# Tuning an antibody Fv against a mycobacterial ANTAR domain protein

The target is an ANTAR domain-containing protein from Mycobacterium, and the sequence used here may represent just one domain of it. The site is a largely helical surface with adjoining loops, mixing nonpolar and charged side chains.

Target sequence: MNCGEYSDARIFDVAKGVLIAKLGCSLDEALAELVRVAERHHVGVLALARALVYLASPALQHDRDDDAAQAAIAEFGELFSAHRHRVAGP

Starting Fv: VH: EVQLVQSGAEVKKPGASVKVSCKASGYTFIIASIHWVRQAPGQGLEWIGGILPLFDRTFYRRKFQGRVTMTADTSTSTVYMELSSLRSEDTAVYYCARWGPDIPTLDYWGQGTLVTVSS VL: DVQVTQSPSSLSASVGDRVTITCRSSESVKNPGGPDKLSWYLHKPGKAPQLLIYEASNRASGVPDRFSGSGSGTDFTLTISSLQPEDFATYYCQQYKVYPYTFGQGTKVEIK

Modelled complex:
């Protein structure tokens, strides 16, 4: 499944779901966190949401040089560090 | 089709206030900040500040701090900028612009509102 | 505040000419490992500014490929490879790395 085929509303909802699962927060808290991080890093909130979904899915490839991708790694990367170690194989 | 539609031209006297509206459509209003930029006659573009409607959170350029107030009405998808204690040097075209949810800069702009301050 | 300076202030050119406008910031507009946070706009009298380039080199949707942006850090260039009649306008660069967002003073491109 290619995340680039999702509508903006769909990808945003998936990103909120990722944050709920990883942080144990409410839907409103997930929305607030995405918007807050996007503003802090001067990036677009949908671009950040897309970057978070890519970060959460090790099978998907994403542009790590993208400013939104860098923001997602900086703010949320620790939520997935153990995931990357376990699924990465020689 | 993203659109930002601003209120009409205003003529004000020094010391008065002006309130310019910017109605947004074609996207999810509360998740993208709206910024205000002005251009005085013969001058370049000057950033005034912005508002993030979800939190009603504002950020103003220091020279406007204390004279500018930005508000958002989520029920009408409208942002307002009020500038008080007007002076002749505040004569300008005032633009609202959206911070892009995907493109991380000012991607769509309103048509502009001429504010003339004259005695 | 990050100061942004454009050069030249104005230029005269003919249809078909290659036009180059430079933009210099007083400090880097690039986060380490990230893109340059610099955009270019086209502005005609009586019209809204139009986004041309973001992240120094990315063309906005619908912008003709004769417009290109280049540079990194503090030095940036907007190039119009073959000037068209609709390109006579004032061009602005803008940094968006930190508040306050700041624009260059503008470059007016006039018909020769």
């Amino acid at each position: 499944m290619n995340c680039g085929e999702y509508s903006d509303a769909r990808i945003f909802d998936v990103a909120k779901g990722v944050l709920i699962a990883k942080l144990g927060c409410s839907l409103d808290e997930a929305l607030a966190e995405l918007v807050r991080v996007a503003e802090r890093h001067h990036v677009g909130v949908l671009a950040l949401a897309r970057a978070l979904v890519y970060l959460a899915s090790p099978a998907l490839q994403h542009d790590r040089d993208d400013d939104a991708a860098q923001a997602a790694i900086a703010e949320f990367g620790e939520l997935f560090s153990a995931h990357r170690h376990r699924v990465a194989g020689p | 089709e993203v659109q930002l539609v601003q209120s009409g031209a205003e003529v004000k006297k020094p010391g008065a206030s002006v309130k310019v509206s910017c109605k947004a459509s074609g996207y999810t209003f509360i998740i993208a900040s709206i910024h205000w930029v002005r251009q005085a006659p013969g001058q370049g573009l000057e950033w005034i500040g912005g508002i993030l409607p979800l939190f009603d959170r504002t950020f103003y350029r220091r020279k406007f701090q204390g004279r500018v107030t930005m508000t958002a009405d989520t029920s009408t998808s409208t942002v307002y900028m009020e500038l008080s204690s007007l002076r002749s040097e505040d004569t300008a075209v005032y633009y609202c612009a959206r911070w892009g949810p995907d493109i991380p800069t000012l991607d769509y702009w309103g048509q502009g509102t001429l504010v003339t301050v004259s005695s | 505040d990050v100061q942004v300076t454009q050069s030249p202030s104005s230029l005269s050119a003919s249809v078909g000419d290659r036009v180059t406008i430079t933009c210099r910031s007083s400090e880097s507009v690039k986060n380490p490992g990230g893109p340059d946070k610099l955009s270019w706009y086209l502005h005609k009298p009586g019209k809204a500014p139009q986004l041309l380039i973001y992240e120094a080199s990315n063309r906005a949707s619908g912008v003709p490929d004769r417009f290109s942006g280049s540079g990194s850090g503090t030095d940036f260039t907007l190039t119009i490879s073959s000037l068209q009649p609709e390109d006579f306008a004032t061009y602005y660069c803008q940094q968006y790395k930190v508040y306050p967002y700041t624009f260059g003073q503008g470059t007016k491109v006039e018909i020769k």

All structures and binding outcomes here come from computational prediction, and none from experiment. Antibody residues carry the prefix VH or VL, and unprefixed numbered residues belong to the target. Numbering runs sequentially along each chain. Each round mutates the best design so far, called the incumbent, and is judged against it.

## Round 1: VH Gly100 and VH Pro104

Mutating VH Gly100 to His and VH Pro104 to Thr gives a poorer predicted binder. In the incumbent's CDR-H3, the glycine grazes Gly44 and the proline rests against Val43. The variant cannot be placed reliably on the target. Crowding or an altered loop shape could be responsible.

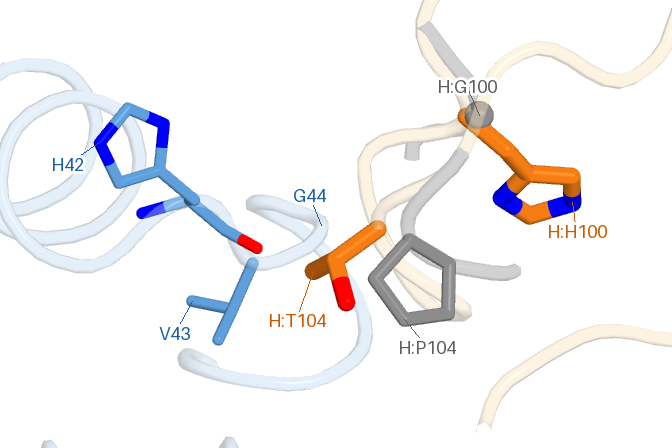
VH Gly100 to His and VH Pro104 to Thr, overlaid on the incumbent's pose, with old side chains gray, new ones orange, and target His42, Val43 and Gly44 blue. In every panel, a dashed line is a polar contact in that particular model; only those that persist from model to model count as bonds in the text.

## Round 2: VH Leu54 and VL Gly33

VH Leu54 to Val, paired with VL Gly33 to Leu, is predicted to weaken binding. The original leucine covers Leu31 and Val35, while the glycine brushes Asp65 and Gln70. No dependable binding mode emerges, so lost nonpolar reach and added bulk both remain possible causes.

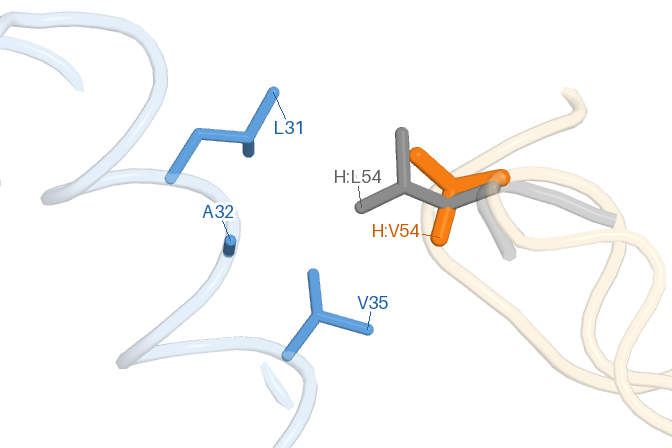
VH Leu54 to Val, overlaid on the incumbent's pose beside target Leu31, Ala32 and Val35.

## Round 3: VH Asp102 and VL Glu55

VH Asp102 to Glu and VL Glu55 to Asp leave predicted binding essentially unchanged. The longer VH acid keeps the salt bridge to Arg50 and reaches Leu46, but remains near the like-charged Asp8. The shorter VL acid loses a faint contact with Asp67. Elsewhere, VL Asn31 engages Asp67 while VL Lys37 loses its hydrogen bonds to the target backbone. The incumbent stays.

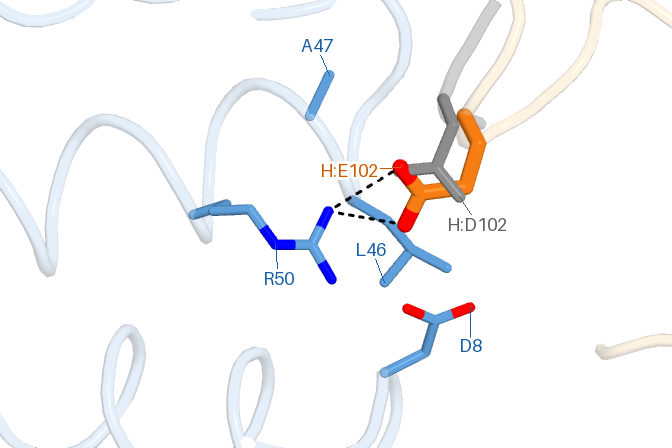
VH Asp102 to Glu among target Asp8, Leu46, Ala47 and Arg50.

## Round 4: VH Pro101

VH Pro101 to Leu is predicted to strengthen binding greatly, and the variant becomes the incumbent. Both residues lie against Leu46 and make main-chain hydrogen bonds with the backbone of Val45, Leu46 and Ala47, so the contacts do not explain the gain. Leucine restores a backbone NH and removes the ring constraint, which may let CDR-H3 pair with this segment under less strain.

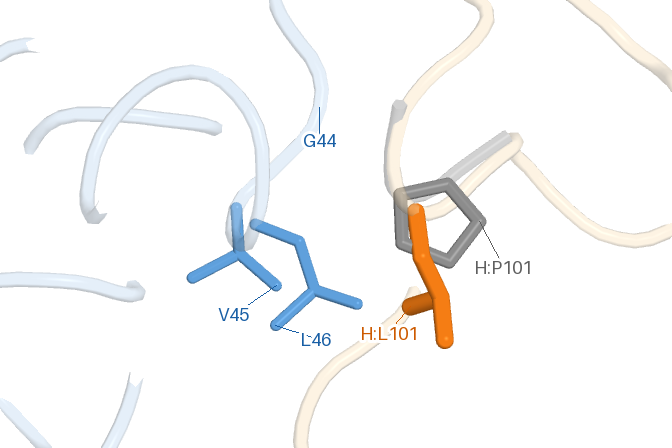
VH Pro101 to Leu beside target Gly44, Val45 and Leu46.

## Round 5: VH Arg57 and VH Phe59

With VH Arg57 to Tyr and VH Phe59 to His, the modelled interface deteriorates. The arginine in CDR-H2 forms a salt bridge with Glu39, whereas tyrosine only skims Arg36. VH position 59 stays in marginal contact with Glu39, making the lost charge pair the likelier cause.

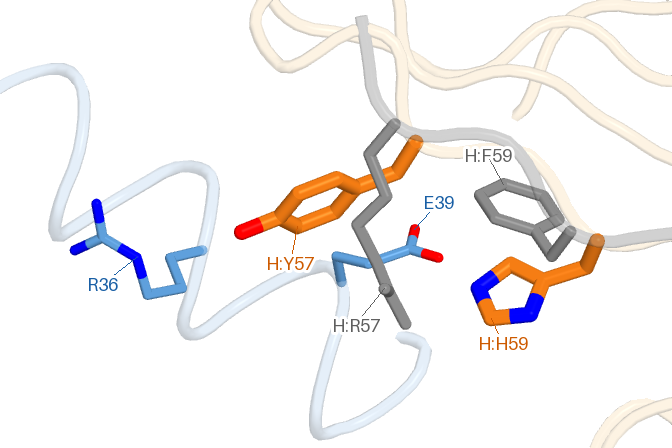
VH Arg57 to Tyr and VH Phe59 to His near target Arg36 and Glu39.

## Round 6: VH Ile31 and VH Phe55

Combining VH Ile31 to Val with VH Phe55 to Met is computed to be neutral, and neither is kept. Valine retains the packing against Val35 and Val45 and adds Phe12. Methionine covers Ala32, Val35 and Arg36 as the ring did. This patch apparently accepts some variation in nonpolar shape.

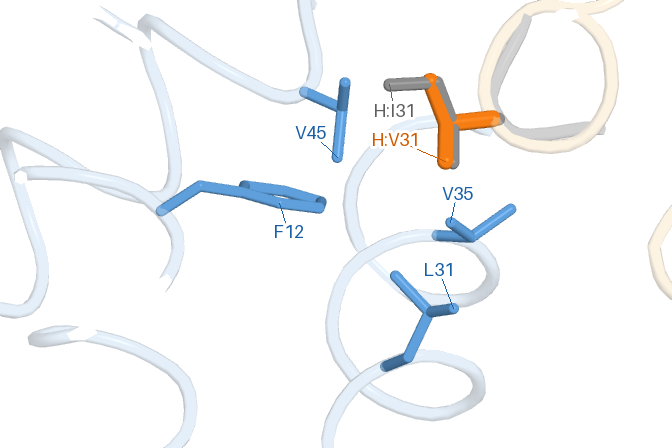
VH Ile31 to Val among target Phe12, Leu31, Val35 and Val45.

## Round 7: VL Pro35

VL Pro35 to Thr yields a comparable predicted binder, so proline stays. In CDR-L1, the proline sits against Asp66 and Asp67. Threonine gives up the Asp66 packing but hydrogen bonds to Asp67, as VL Asn31 now does. VL Glu55 approaches that same acid and VL Gly33 loses its bond to Gln70, so gains and losses may cancel.

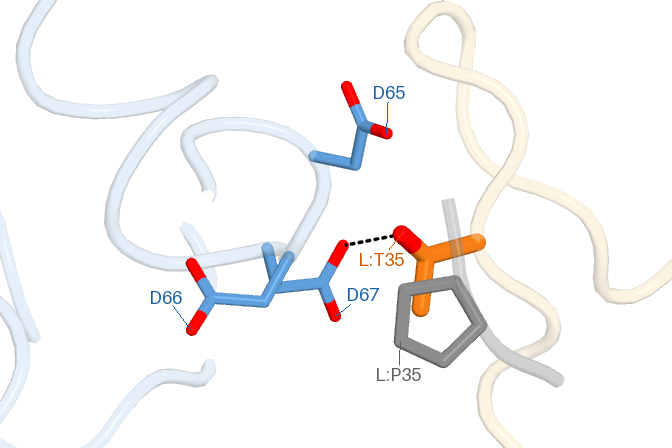
VL Pro35 to Thr beside target Asp65, Asp66 and Asp67.

## Round 8: VH Ile31 and VH Gly100

VH Ile31 to Phe with VH Gly100 to Val makes a much poorer predicted binder. The isoleucine fits against Val35 and Val45, and the glycine lies next to Gly44. Both replacements add bulk, which suggests crowding, but the variant's placement is too uncertain to confirm it.

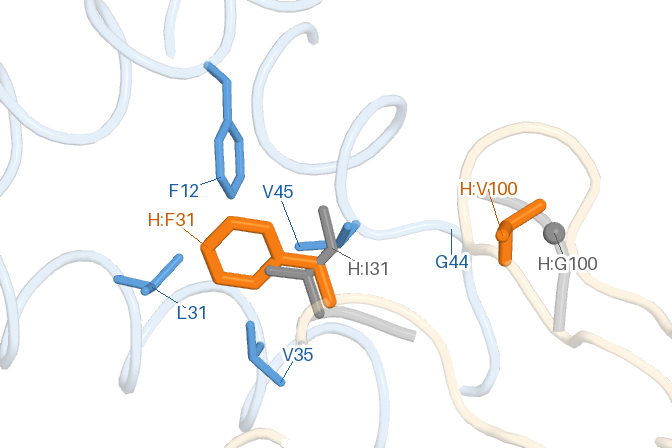
VH Ile31 to Phe and VH Gly100 to Val, overlaid on the incumbent's pose near target Phe12, Val35, Gly44 and Val45.

## Round 9: VH Asp102 and VL Tyr99

VH Asp102 to Thr and VL Tyr99 to Gly together are predicted to impair binding severely. Threonine forfeits the Arg50 salt bridge and a hydrogen bond to the Ala47 backbone. Glycine removes a side chain that bonds to Glu39 and leans on His42. VH Trp99 also loses its bond to the Val43 backbone. Either mutation could account for the decline.

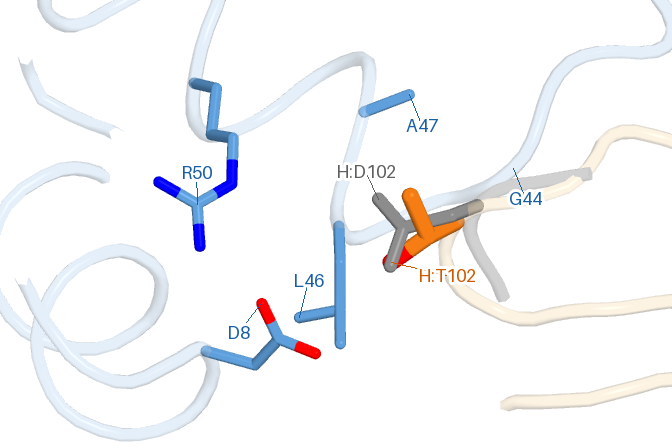
VH Asp102 to Thr among target Asp8, Gly44, Leu46, Ala47 and Arg50.

## Round 10: VL Pro35

VL Pro35 to Arg is computed to be unfavorable. Arginine trades packing against Asp66 for a salt bridge with it and still touches Asp67. The neighboring changes resemble those with threonine, so the contacts offer no clear explanation. Ordering and desolvating a long side chain may cost more than the bridge returns.

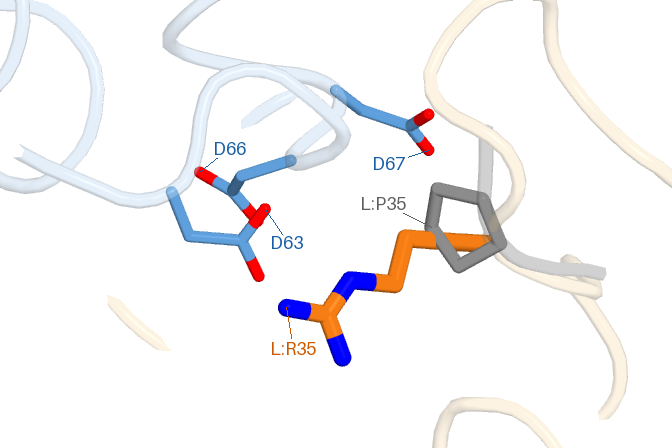
VL Pro35 to Arg near target Asp63, Asp66 and Asp67.

## Round 11: VL Gly33 and VL Tyr99

After VL Gly33 to Arg and VL Tyr99 to Leu, the modelled interface deteriorates sharply. Arginine preserves the glycine's main-chain bond to Gln70. Leucine, lacking a hydroxyl and a flat ring, loses the Glu39 bond and scarcely reaches His42, and VL Tyr101 also stops packing there. This points toward the missing tyrosine, although that mutation is not tested alone.

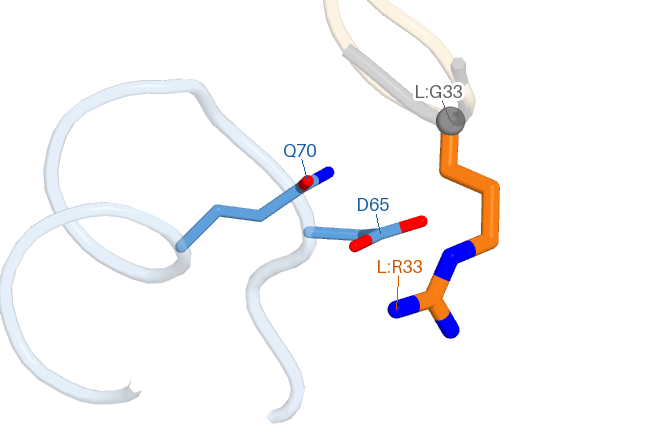
VL Gly33 to Arg beside target Asp65 and Gln70.

## Round 12: VL Pro35 and VL Tyr101

VL Pro35 to Tyr plus VL Tyr101 to Gln is predicted to weaken binding markedly. The new tyrosine keeps the proline's contacts and adds a bond to the Asp65 backbone. Glutamine, however, abandons both hydrogen bonding and packing with His42. The bonds from VH Trp99 to Val43 and from VL Tyr99 to Glu39 vanish too, suggesting that the aromatic residues around His42 support one another.

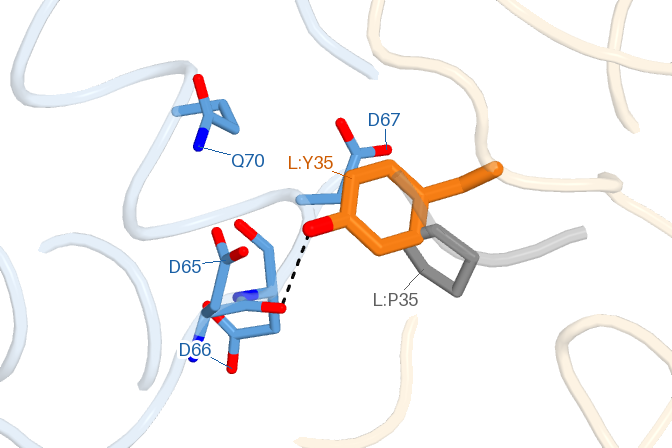
VL Pro35 to Tyr among target Asp65, Asp66, Asp67 and Gln70.

## Round 13: VL Lys37 and VL Val98

VL Lys37 to Arg with VL Val98 to Gly gives a better predicted binder, and both are carried forward. Arginine, like lysine, pairs with Asp67 and bonds to the His41 backbone. Glycine, like valine, only grazes His42. The contacts leave the gain unexplained, though better hydrogen-bond geometry or a more relaxed CDR-L3 is plausible.

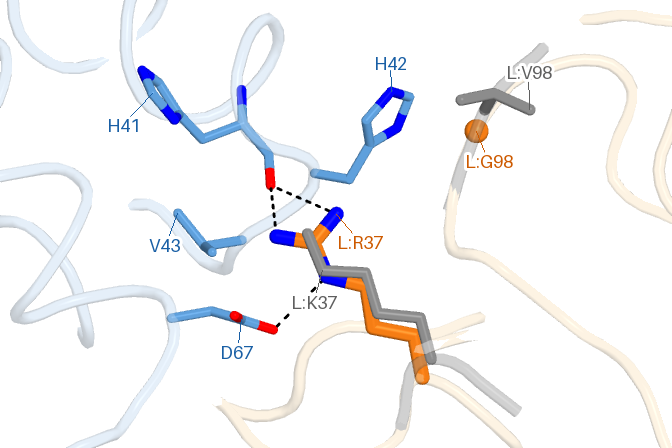
VL Lys37 to Arg and VL Val98 to Gly near target His41, His42, Val43 and Asp67.

## Round 14: VH Arg57 and VL Tyr96

VH Arg57 to Lys and VL Tyr96 to Asn are jointly predicted to improve binding, and both join the incumbent. Lysine maintains the Glu39 salt bridge, and VL position 96 remains at the fringe of His42. VL Arg37 shifts its hydrogen bond from the backbone of His41 to that of His42 and packs there, while VH Pro104 eases off Val43 and VL Gly33 releases Gln70. A closer fit around His42 may underlie the gain.

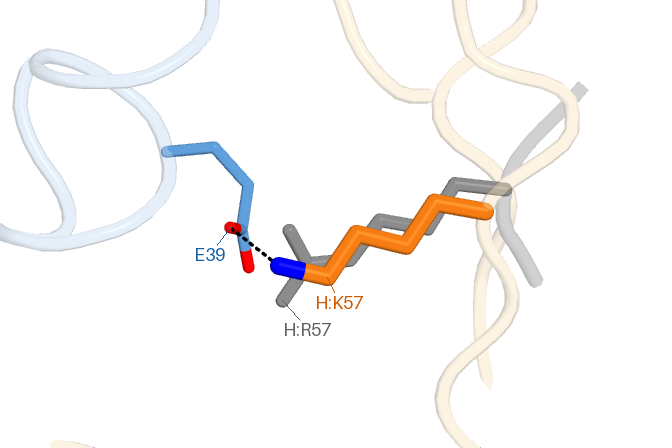
VH Arg57 to Lys beside target Glu39.

## Round 15: VH Leu101 and VH Pro104

Changing VH Leu101 to Phe and VH Pro104 to Leu is computed to be highly unfavorable. The incumbent's leucine pairs with the Val45 and Leu46 backbone, and its proline lightly borders His42, Val43 and Gly44. The variant has no trustworthy docked arrangement, perhaps because the larger side chains or the loss of proline disturb CDR-H3.

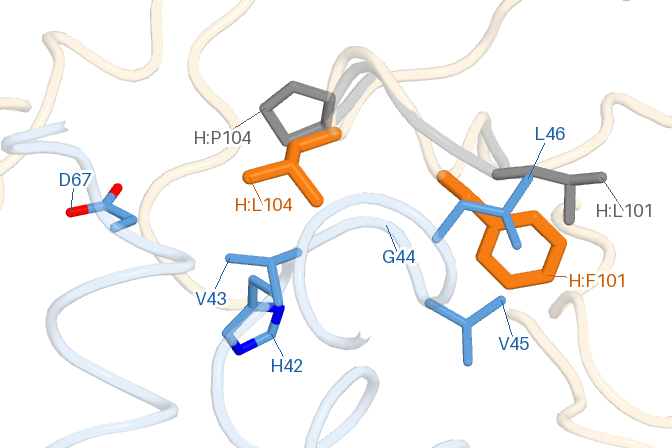
VH Leu101 to Phe and VH Pro104 to Leu, overlaid on the incumbent's pose near target His42 through Leu46 and Asp67.

## Round 16: VL Pro35

VL Pro35 to Thr, now in the updated incumbent, again makes no appreciable difference to predicted binding and is not retained. As before, packing against Asp66 gives way to a hydrogen bond with Asp67, apparently an even exchange.

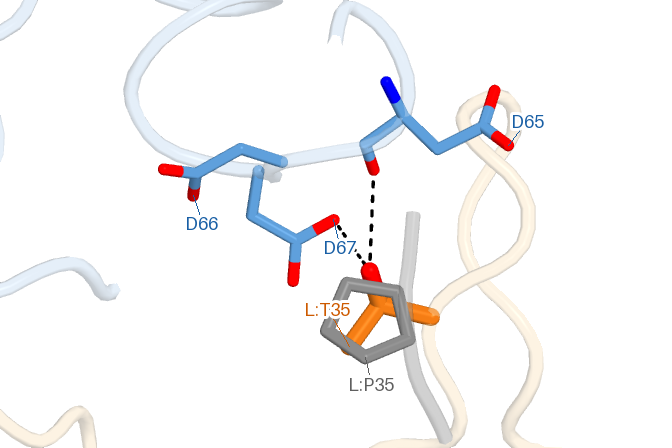
VL Pro35 to Thr near target Asp65, Asp66 and Asp67.

## Round 17: VL Tyr101

With VL Tyr101 to His, the modelled interface holds level, and the incumbent stands. Histidine loses the packing against His42 but keeps the hydrogen bond, while VL Gly33 regains its bond to Gln70. Set beside the glutamine variant, this suggests that the hydrogen bond matters more than the particular ring.

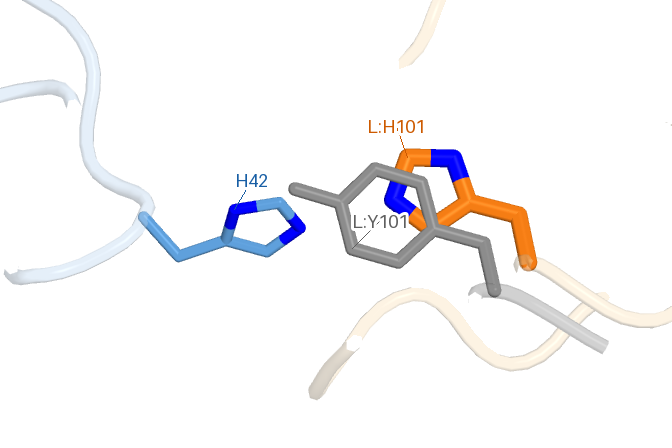
VL Tyr101 to His beside target His42.

## What the target wants from a binder

The best design overall is the round 14 variant, a far better predicted binder than the start. It carries VH Arg57 to Lys, VH Pro101 to Leu, VL Lys37 to Arg, VL Tyr96 to Asn and VL Val98 to Gly.

Final Fv: VH: EVQLVQSGAEVKKPGASVKVSCKASGYTFIIASIHWVRQAPGQGLEWIGGILPLFDKTFYRRKFQGRVTMTADTSTSTVYMELSSLRSEDTAVYYCARWGLDIPTLDYWGQGTLVTVSS VL: DVQVTQSPSSLSASVGDRVTITCRSSESVKNPGGPDRLSWYLHKPGKAPQLLIYEASNRASGVPDRFSGSGSGTDFTLTISSLQPEDFATYYCQQNKGYPYTFGQGTKVEIK

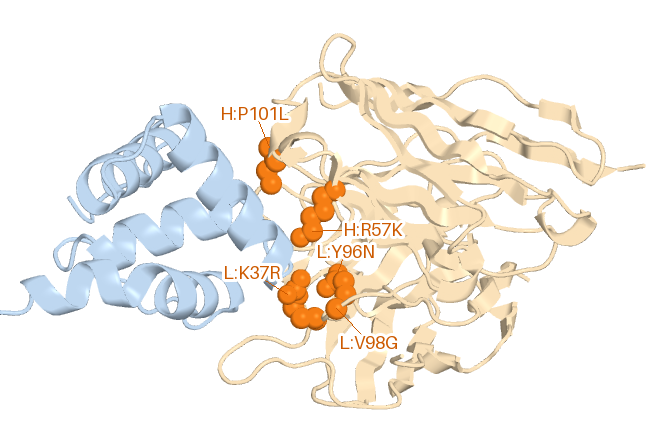
The final complex, with the target pale blue, the Fv pale orange, and side chains that differ from the start as orange spheres.

The predictions favor a CDR-H3 that pairs with the backbone of Val45 and Leu46, with VH Leu101 giving the only gain traced to a single mutation. They favor nonpolar side chains at VH 31, 52, 54 and 55 around Val35, and hydrogen-bonding aromatics at VH 99, VL 99 and VL 101 around His42. Positive charge suits VH 57, facing Glu39, and VL 37, facing Asp67, while a compact proline or threonine suits VL 35.

The predictions disfavor arginine at VL 35, despite its acidic neighbors. On the less certain evidence of paired mutations, they also discourage enlarging VH Gly100, replacing VH Pro104, neutralizing VH 57, or removing the rings at VL 99 and VL 101.